Researcher: The target is a bacterial DUF1611 domain-containing protein. Its site spans helices, a strand and nearby loops, and the binder is a nanobody, numbered sequentially rather than by an antibody scheme.

Target: MTPRLRVVDSITELRPGLDAGCLAVSGSHGGISSAQYAWAARPLLAVFNDAGVGKDRAGLAALPFLQGHGIAACTVGHHSARIGEARSTLDEGVISHCNERALALGAAPGQACAALIERLMGGAG

Starting nanobody: QVQLVESGGGLVQAGGSLRLSCAASGRTSDIILMGWFRQAPGKERDIVAAIAWSSGETYYADSVKGRFTISRDNAKNTVYLQMNSLKPEDTAVYYCNAAYFPEGSPTFYPSWGQGTQVTVSS

Modelled complex:
């Protein structure tokens, strides 16, 4: 079964009960409140912008948070994609950080986000 | 390398209160998230509450909202869980967790405490 792709400028656009198991590519910052919206939707994978990791690495907090909920999560580097623009995350984003569940799905730092998504959708190319 | 030491568990009657503490030591400057998980017998370890280390933003599982409060003392590298209005279903081993994210690392590393038993009798 091929997971559905959701390309959402804000993670708040995911639909709890409808988007379960999706690949969620977002323009959202990887903070705790963004992570809670992702958790509510139960995606297979959530992708965020690391926002330069921010002061005190606030842009990465979604990764351990979602790991604790059993959700795979990764970020794209802020130099590679525009915050708030999920199409930029998908088309231009380069993976910067991963939680353990994302690594298990084959996510890797330095990988194009589009390549990761294509592979998870069964290489539909 | 972050070590976590929990304290404050015990036996309490339903409706009672407990306060858990978790002191972090080692390379604590890289901590980005701390929290509490619990595991009842035969069940998976579930998140209870979390606090973002620098911002103080909190998360609570629905089952504990309004009854539990997570807080931190950054000077002591310590996180607390105040547990009020305890119910028998809160009975579990409670684990402190820290996620630390060293500069240049592509992922975080978890540290876990050894766990502290909380038992709520009816």
């Amino acid at each position: 079964m091929t997971p559905r792709l959701r390309v959402v400028d804000s993670i708040t656009e995911l639909r709890p009960g409808l988007d379960a198991g999706c690949l969620a590519v977002s323009g959202s910052h990887g903070g705790i409140s963004s992570a809670q919206y992702a958790w509510a939707a139960r995606p297979l994978l959530a992708v965020f912008n690391d926002a330069g990791v921010g002061k005190d690495r606030a842009g990465l907090a979604a990764l351990p948070f979602l790991q604790g909920h059993g959700i795979a999560a990764c970020t794209v580097g802020h130099h590679s994609a525009r915050i708030g623009e999920a199409r930029s995350t998908l088309d231009e984003g380069v993976i910067s950080h991963c939680n353990e569940r994302a690594l298990a799905l084959g996510a890797a730092p330095g990988q194009a986000c589009a390549a990761l998504i294509e592979r998870l959708m069964g290489g539909a190319g | 390398q972050v070590q976590l030491v929990e304290s404050g568990g015990g036996l309490v009657q339903a409706g009672g209160s407990l306060r858990l503490s978790c002191a972090a030591s080692g390379r604590t400057s890289d901590i980005i998230l701390m929290g509490w998980f619990r595991q009842a017998p035969g069940k998976e370890r579930d998140i209870v509450a979390a606090i973002a280390w620098s911002s103080g933003e909190t998360y609570y599982a629905d089952s504990v909202k309004g009854r539990f409060t997570i807080s931190r003392d950054n000077a002591k590298n310590t996180v607390y869980l105040q547990m009020n209005s305890l119910k028998p279903e809160d009975t579990a081993v409670y684990y402190c967790n820290a996620a630390y994210f060293p500069e240049g690392s592509p992922t975080f590393y978890p540290s876990w405490g050894q766990g502290t038993q909380v038992t709520v009798s009816s």

Modeller: Every structure and binding effect here is computed, and none has been checked by experiment.

Researcher: What does the replacement E57F do in the binder's CDR2?

Modeller: Predicted binding is reduced. Glu57 lies against target Ile32 and Ser33 and hydrogen-bonds to the Ser33 backbone. With phenylalanine, no reliable binding arrangement emerges, so a bulky ring may fit poorly here. The starting design remains the current lead.

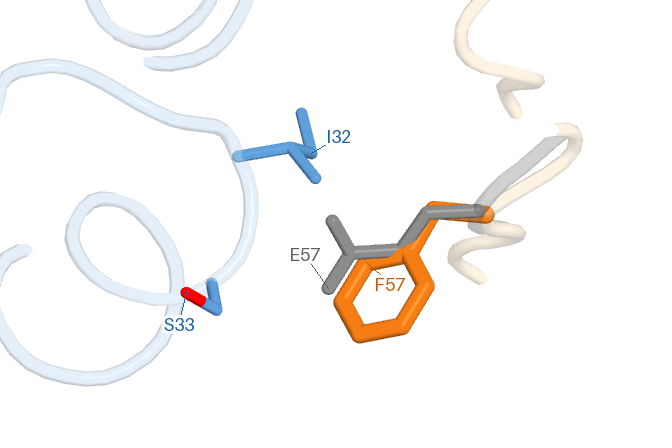
E57F beside target Ile32 and Ser33, with the old side chain gray, the new one orange and target residues blue. These views use one predicted model apiece and draw its polar contacts as dashes; the discussion ignores those that don't recur across predictions.

Researcher: And P106G, in CDR3?

Modeller: Predicted binding is unchanged. Glycine gives up proline's contact with target Pro109 but keeps the backbone hydrogen bond to target Cys98, suggesting that the ring is dispensable. The replacement is not adopted.

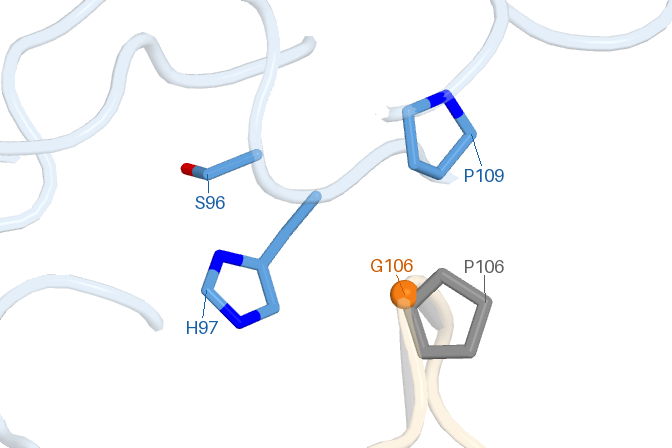
P106G near target Ser96, His97 and Pro109.

Researcher: What about F108L in the same loop?

Modeller: It is expected neither to help nor to hurt, so Phe108 stays. The ring rests against target Leu63, Pro64, Gln67 and Asn99, and leucine reaches all but Leu63. Leucine also forms a backbone hydrogen bond with target Cys98, while binder Thr107 loses its own. Another sizeable hydrophobic residue can apparently serve.

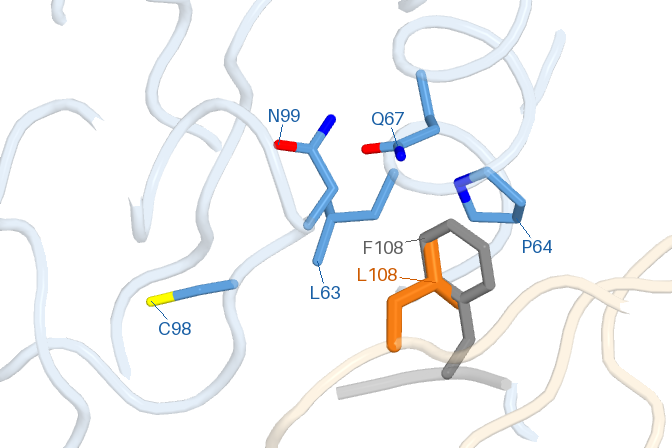
F108L among target Leu63, Pro64, Gln67, Cys98 and Asn99.

Researcher: How does A99Y, early in CDR3, fare?

Modeller: Predicted binding stays level. Tyrosine, like alanine, touches only target Pro64, so the extra bulk finds no new partner. Elsewhere, binder Glu57 shifts its hydrogen bond from the backbone of target Ser33 to that of Ile32. Ala99 is retained.

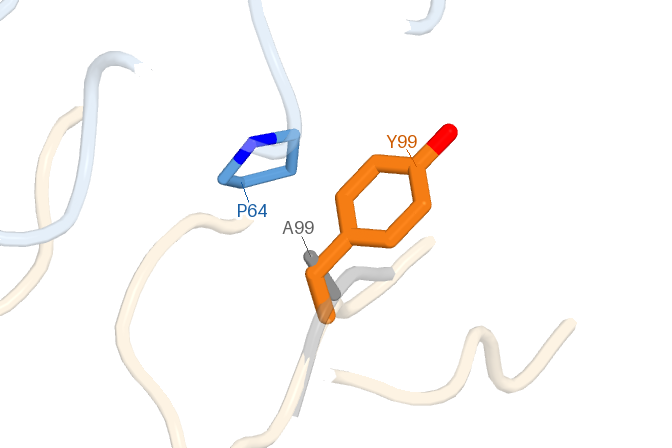
A99Y next to target Pro64.

Researcher: Back in CDR2, what follows from E57G?

Modeller: A large predicted loss. Glycine removes the side chain that meets target Ile32 and Ser33, and the nanobody can no longer be placed with confidence. Lost contact or a looser backbone could be responsible.

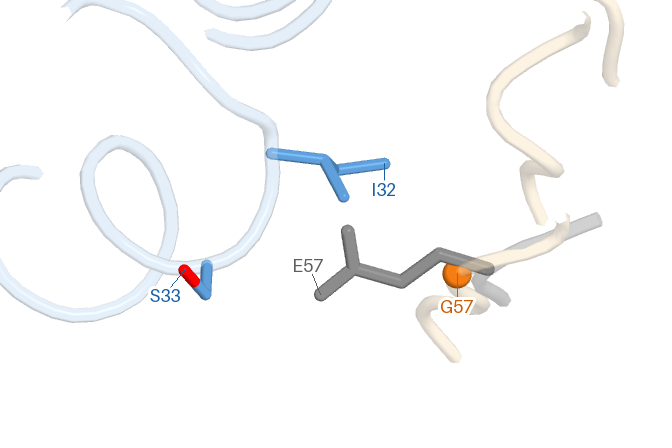
E57G beside target Ile32 and Ser33.

Researcher: What does F108Q do?

Modeller: It is predicted to weaken binding greatly, leaving no dependable model of the complex. A polar amide is probably a poor substitute for the ring against nonpolar target Leu63 and Pro64.

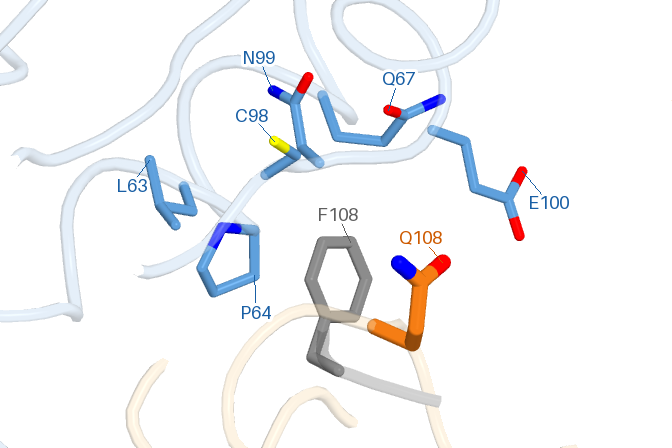
F108Q among target Leu63, Pro64, Gln67 and Asn99.

Researcher: And F108V?

Modeller: This is expected to be a weaker binder, and its placement is uncertain. Valine is hydrophobic but shorter than leucine and branched nearer the backbone, so reaching the patch around target Pro64 seems to depend on shape too. The current lead is still the starting design.

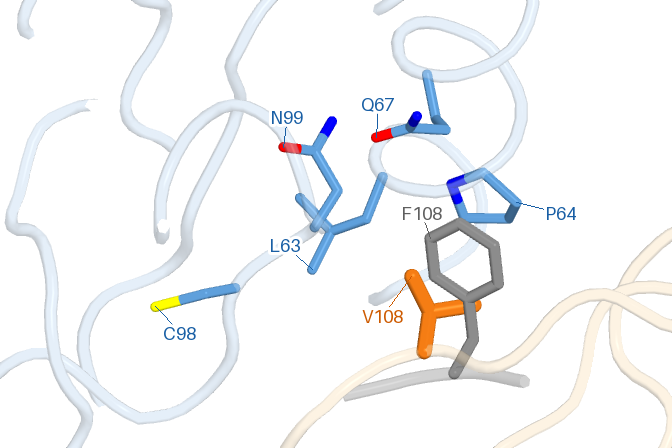
F108V with target Leu63, Pro64, Gln67, Cys98 and Asn99.

Researcher: What happens with I32V, in the binder's CDR1?

Modeller: A large predicted gain, and this becomes the current lead. Isoleucine contacts target Arg57, Leu60 and Pro64; valine, one carbon smaller, keeps Arg57 and Pro64. In CDR2, Ala52 now meets target Ile32 and Ser54 hydrogen-bonds to the target Asp56 backbone, though Glu57 loses its bond to target Ser33. The smaller side chain may let the neighboring loop settle more closely.

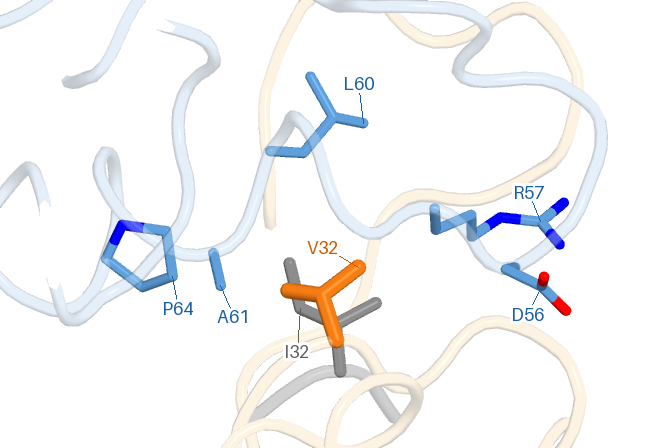
Binder I32V with target Asp56, Arg57, Leu60, Ala61 and Pro64.

Researcher: How does P110Q in CDR3 compare with that?

Modeller: Predicted binding is improved, and the replacement is carried forward. Proline has no stable target contact and glutamine only grazes target Gln67, so the contacts do not explain the gain.

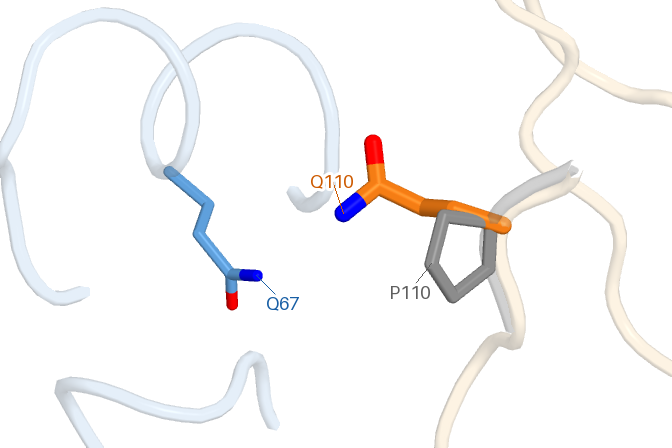
P110Q near target Gln67.

Researcher: This round combines D30G, S54G, S105A and P106G, across all three CDRs. What is the result?

Modeller: Together they are predicted to strengthen binding, and all four join the current lead. Yet Gly30 loses aspartate's salt bridge to target Arg57, Gly54 loses serine's hydrogen bond and most of its contact with target Asp56, and Gly106 leaves target Pro109 while still bonding to the Cys98 backbone. Ala105, like serine, just brushes target His97. Glycines might ease loop strain, but the contacts offer no explanation, and no single replacement can take the credit.

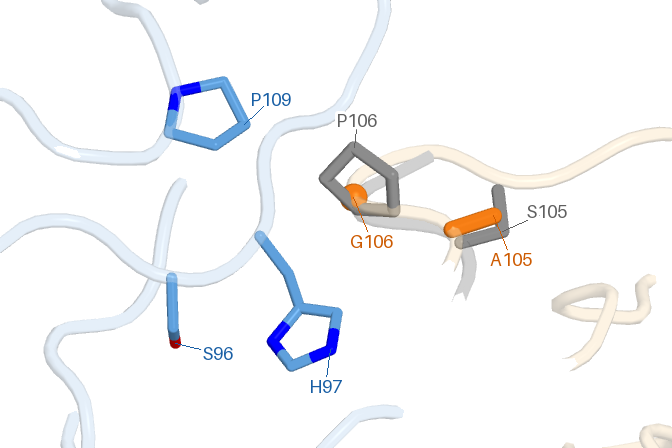
P106G and S105A near target Ser96, His97 and Pro109.

Researcher: What about L33I, in CDR1?

Modeller: No real change in binding is predicted. Both isomers sit against target Ile32, Pro64 and Phe65, a nonpolar patch that seems to accept either shape. Leu33 stays.

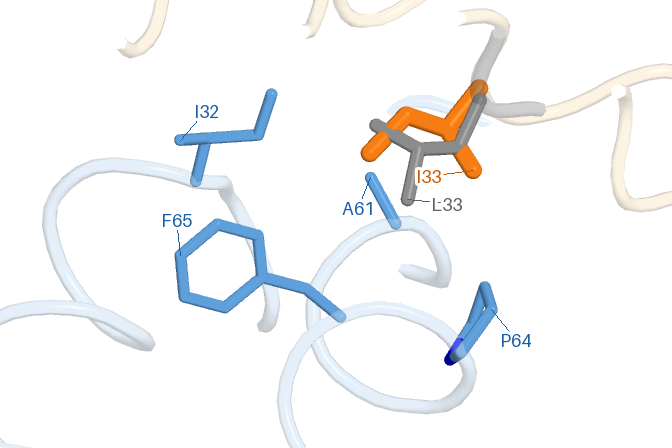
L33I among target Ile32, Ala61, Pro64 and Phe65.

Researcher: And S55D, in CDR2?

Modeller: Expected binding is about the same, so Ser55 stays. Serine skims target Asp56, whereas aspartate skims target His29 and Ala58, probably too lightly for the charge to matter. Binder Glu57 regains its contact and hydrogen bond with target Ser33, without evident benefit.

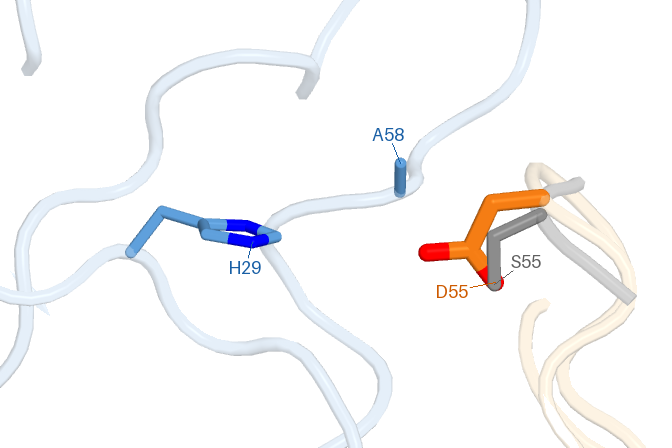
S55D near target His29 and Ala58.

Researcher: What comes of A52G and Y59K in CDR2, with A105V and G106A in CDR3?

Modeller: Predicted binding is sharply reduced. Gly52 nearly loses alanine's contact with target Ile32. Lys59 still meets target Gln36 and Phe65, but puts a flexible, charged chain where an aromatic ring was. Val105 stays marginal at target His97, and Ala106 adds contact with target Pro109. Poorer CDR2 packing is plausible, though the four effects cannot be separated.

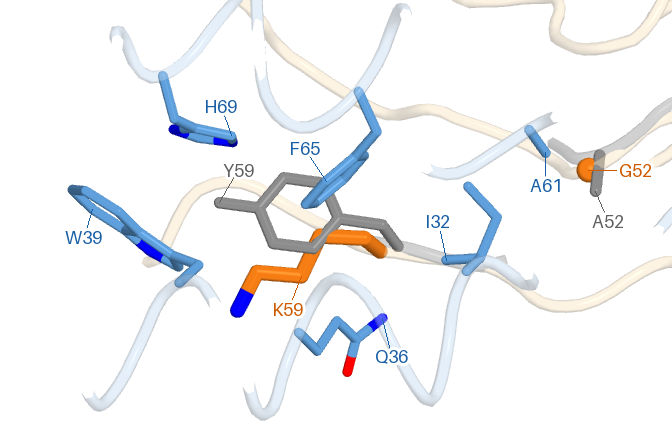
Y59K and A52G with target Ile32, Gln36, Trp39, Phe65 and His69.

Researcher: How does E57S turn out?

Modeller: Predicted binding is unchanged, and Glu57 is kept. Serine preserves the contact with target Ile32 but lacks glutamate's hydrogen bond to that residue's backbone. Given phenylalanine and glycine in the starting design, a polar side chain that maintains contact may matter more than the charge or bond.

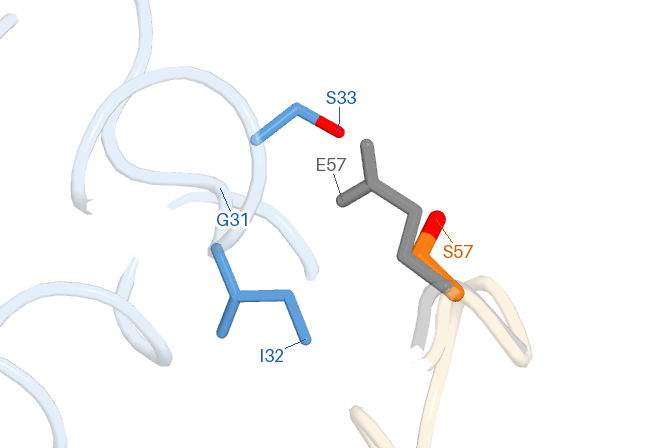
E57S beside target Gly31, Ile32 and Ser33.

Researcher: What does V32I do at this stage?

Modeller: It is expected to hurt. In the current lead, Val32 nestles against target Arg57, Leu60, Ala61 and Pro64, and isoleucine loses Ala61 despite being larger. This agrees with the earlier round and suggests a snug space that suits valine, which stays.

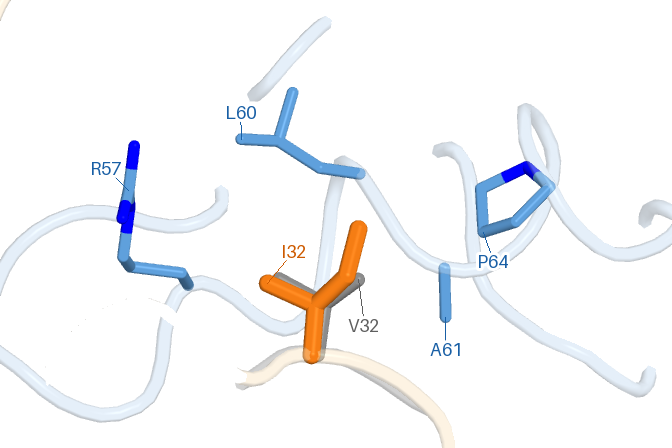
V32I with target Arg57, Leu60, Ala61 and Pro64.

Researcher: And E57D, Y59F, F101L and F108G together, in CDR2 and CDR3?

Modeller: A much weaker binder is expected, with no trustworthy placement. The set shortens Glu57 beside target Ile32, takes the hydroxyl from Tyr59, and removes both the Phe101 ring from target Leu60, Leu63 and His97 and the Phe108 side chain from the adjoining patch. Lost hydrophobic coverage is a likely cause, but individual blame is uncertain.

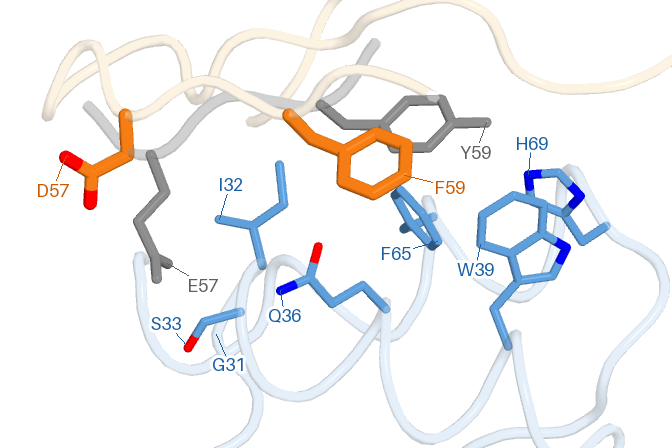
Y59F and E57D with target Ile32, Ser33, Gln36, Phe65 and His69.

Researcher: What about G30D, I31V, Y59F and G106W, spread over the three loops?

Modeller: The predicted loss is large, although contacts are added. Asp30 restores the salt bridge to target Arg57, Phe59 adds target Trp39 and His69, and Trp106 reaches target Leu103 and Pro109. Meanwhile, Val31 loses a faint touch on target Arg57, binder Val32 leaves target Pro64, and binder Glu57 loses its hydrogen bond. The new contacts may come at the expense of the central fit.

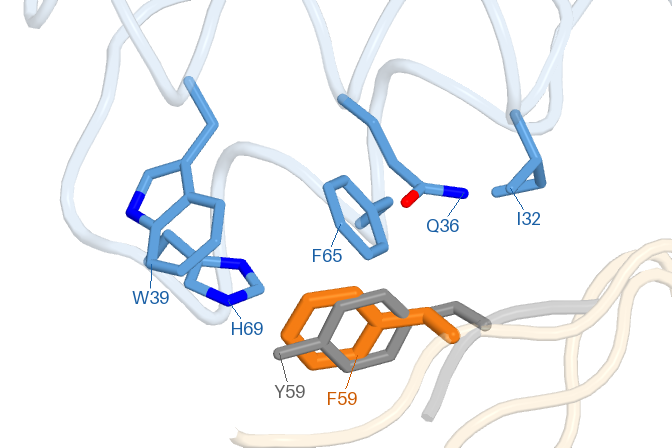
Y59F among target Ile32, Gln36, Trp39, Phe65 and His69.

Researcher: How do V32E, G54L, T107R and F108W fare together?

Modeller: They are predicted to weaken binding greatly, and the complex is too uncertain for new contacts to be read. Glu32 brings charge to valine's largely nonpolar seat. The others add bulk where Gly54 grazes target Asp56, Thr107 bonds to the target Cys98 backbone and Phe108 covers target Leu63 and Pro64. Buried charge or crowding could each contribute.

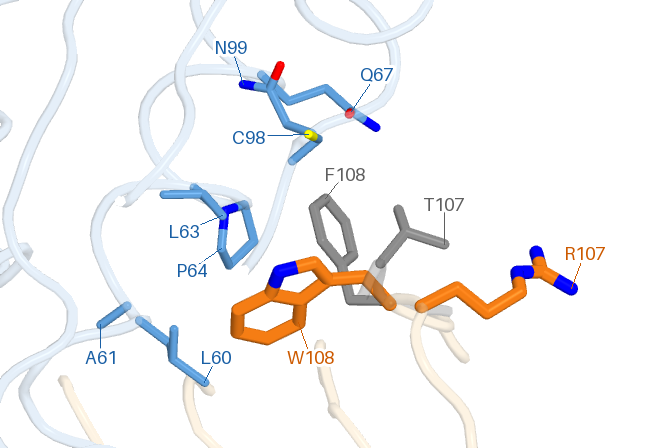
F108W and T107R laid onto the earlier design's pose, with target Leu63, Pro64, Gln67, Cys98 and Asn99.

Researcher: Which design is best overall?

Modeller: The one carrying D30G, I32V, S54G, S105A, P106G and P110Q. It is expected to be a much stronger binder than the start, and its interface is modelled with confidence.

Final nanobody: QVQLVESGGGLVQAGGSLRLSCAASGRTSGIVLMGWFRQAPGKERDIVAAIAWGSGETYYADSVKGRFTISRDNAKNTVYLQMNSLKPEDTAVYYCNAAYFPEGAGTFYQSWGQGTQVTVSS

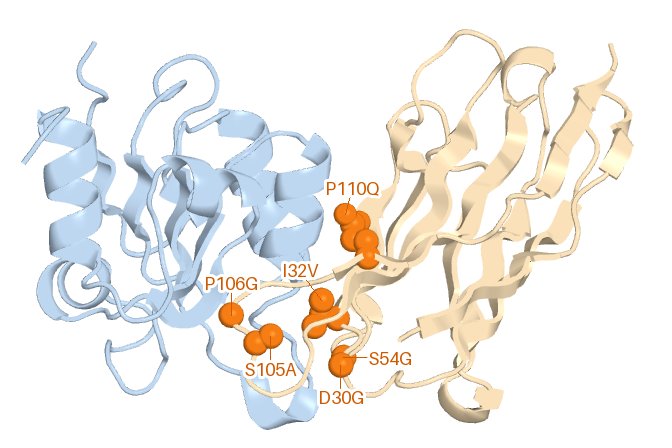
The final complex, with the target pale blue, the binder pale orange and side chains that differ from the start as orange spheres.

Researcher: So what does this target want from a binder?

Modeller: The predictions favor close hydrophobic coverage of target Ile32, Leu60, Leu63, Pro64 and Phe65. On the binder, that means valine rather than isoleucine at 32, leucine or isoleucine at 33, and phenylalanine or leucine at 108. Ala52, Tyr59 and Phe101 extend this surface, though none is varied alone. Binder residues 106 and 107 hydrogen-bond to the target Cys98 backbone, and position 57 accepts glutamate or serine. Gln110 is favored, as are glycines at 30, 54 and 106 together with Ala105.

They disfavor glutamine or valine at 108 and glycine or phenylalanine at 57. Extra contacts, even a salt bridge, do not guarantee a predicted gain; fit around the nonpolar patch appears to count for more.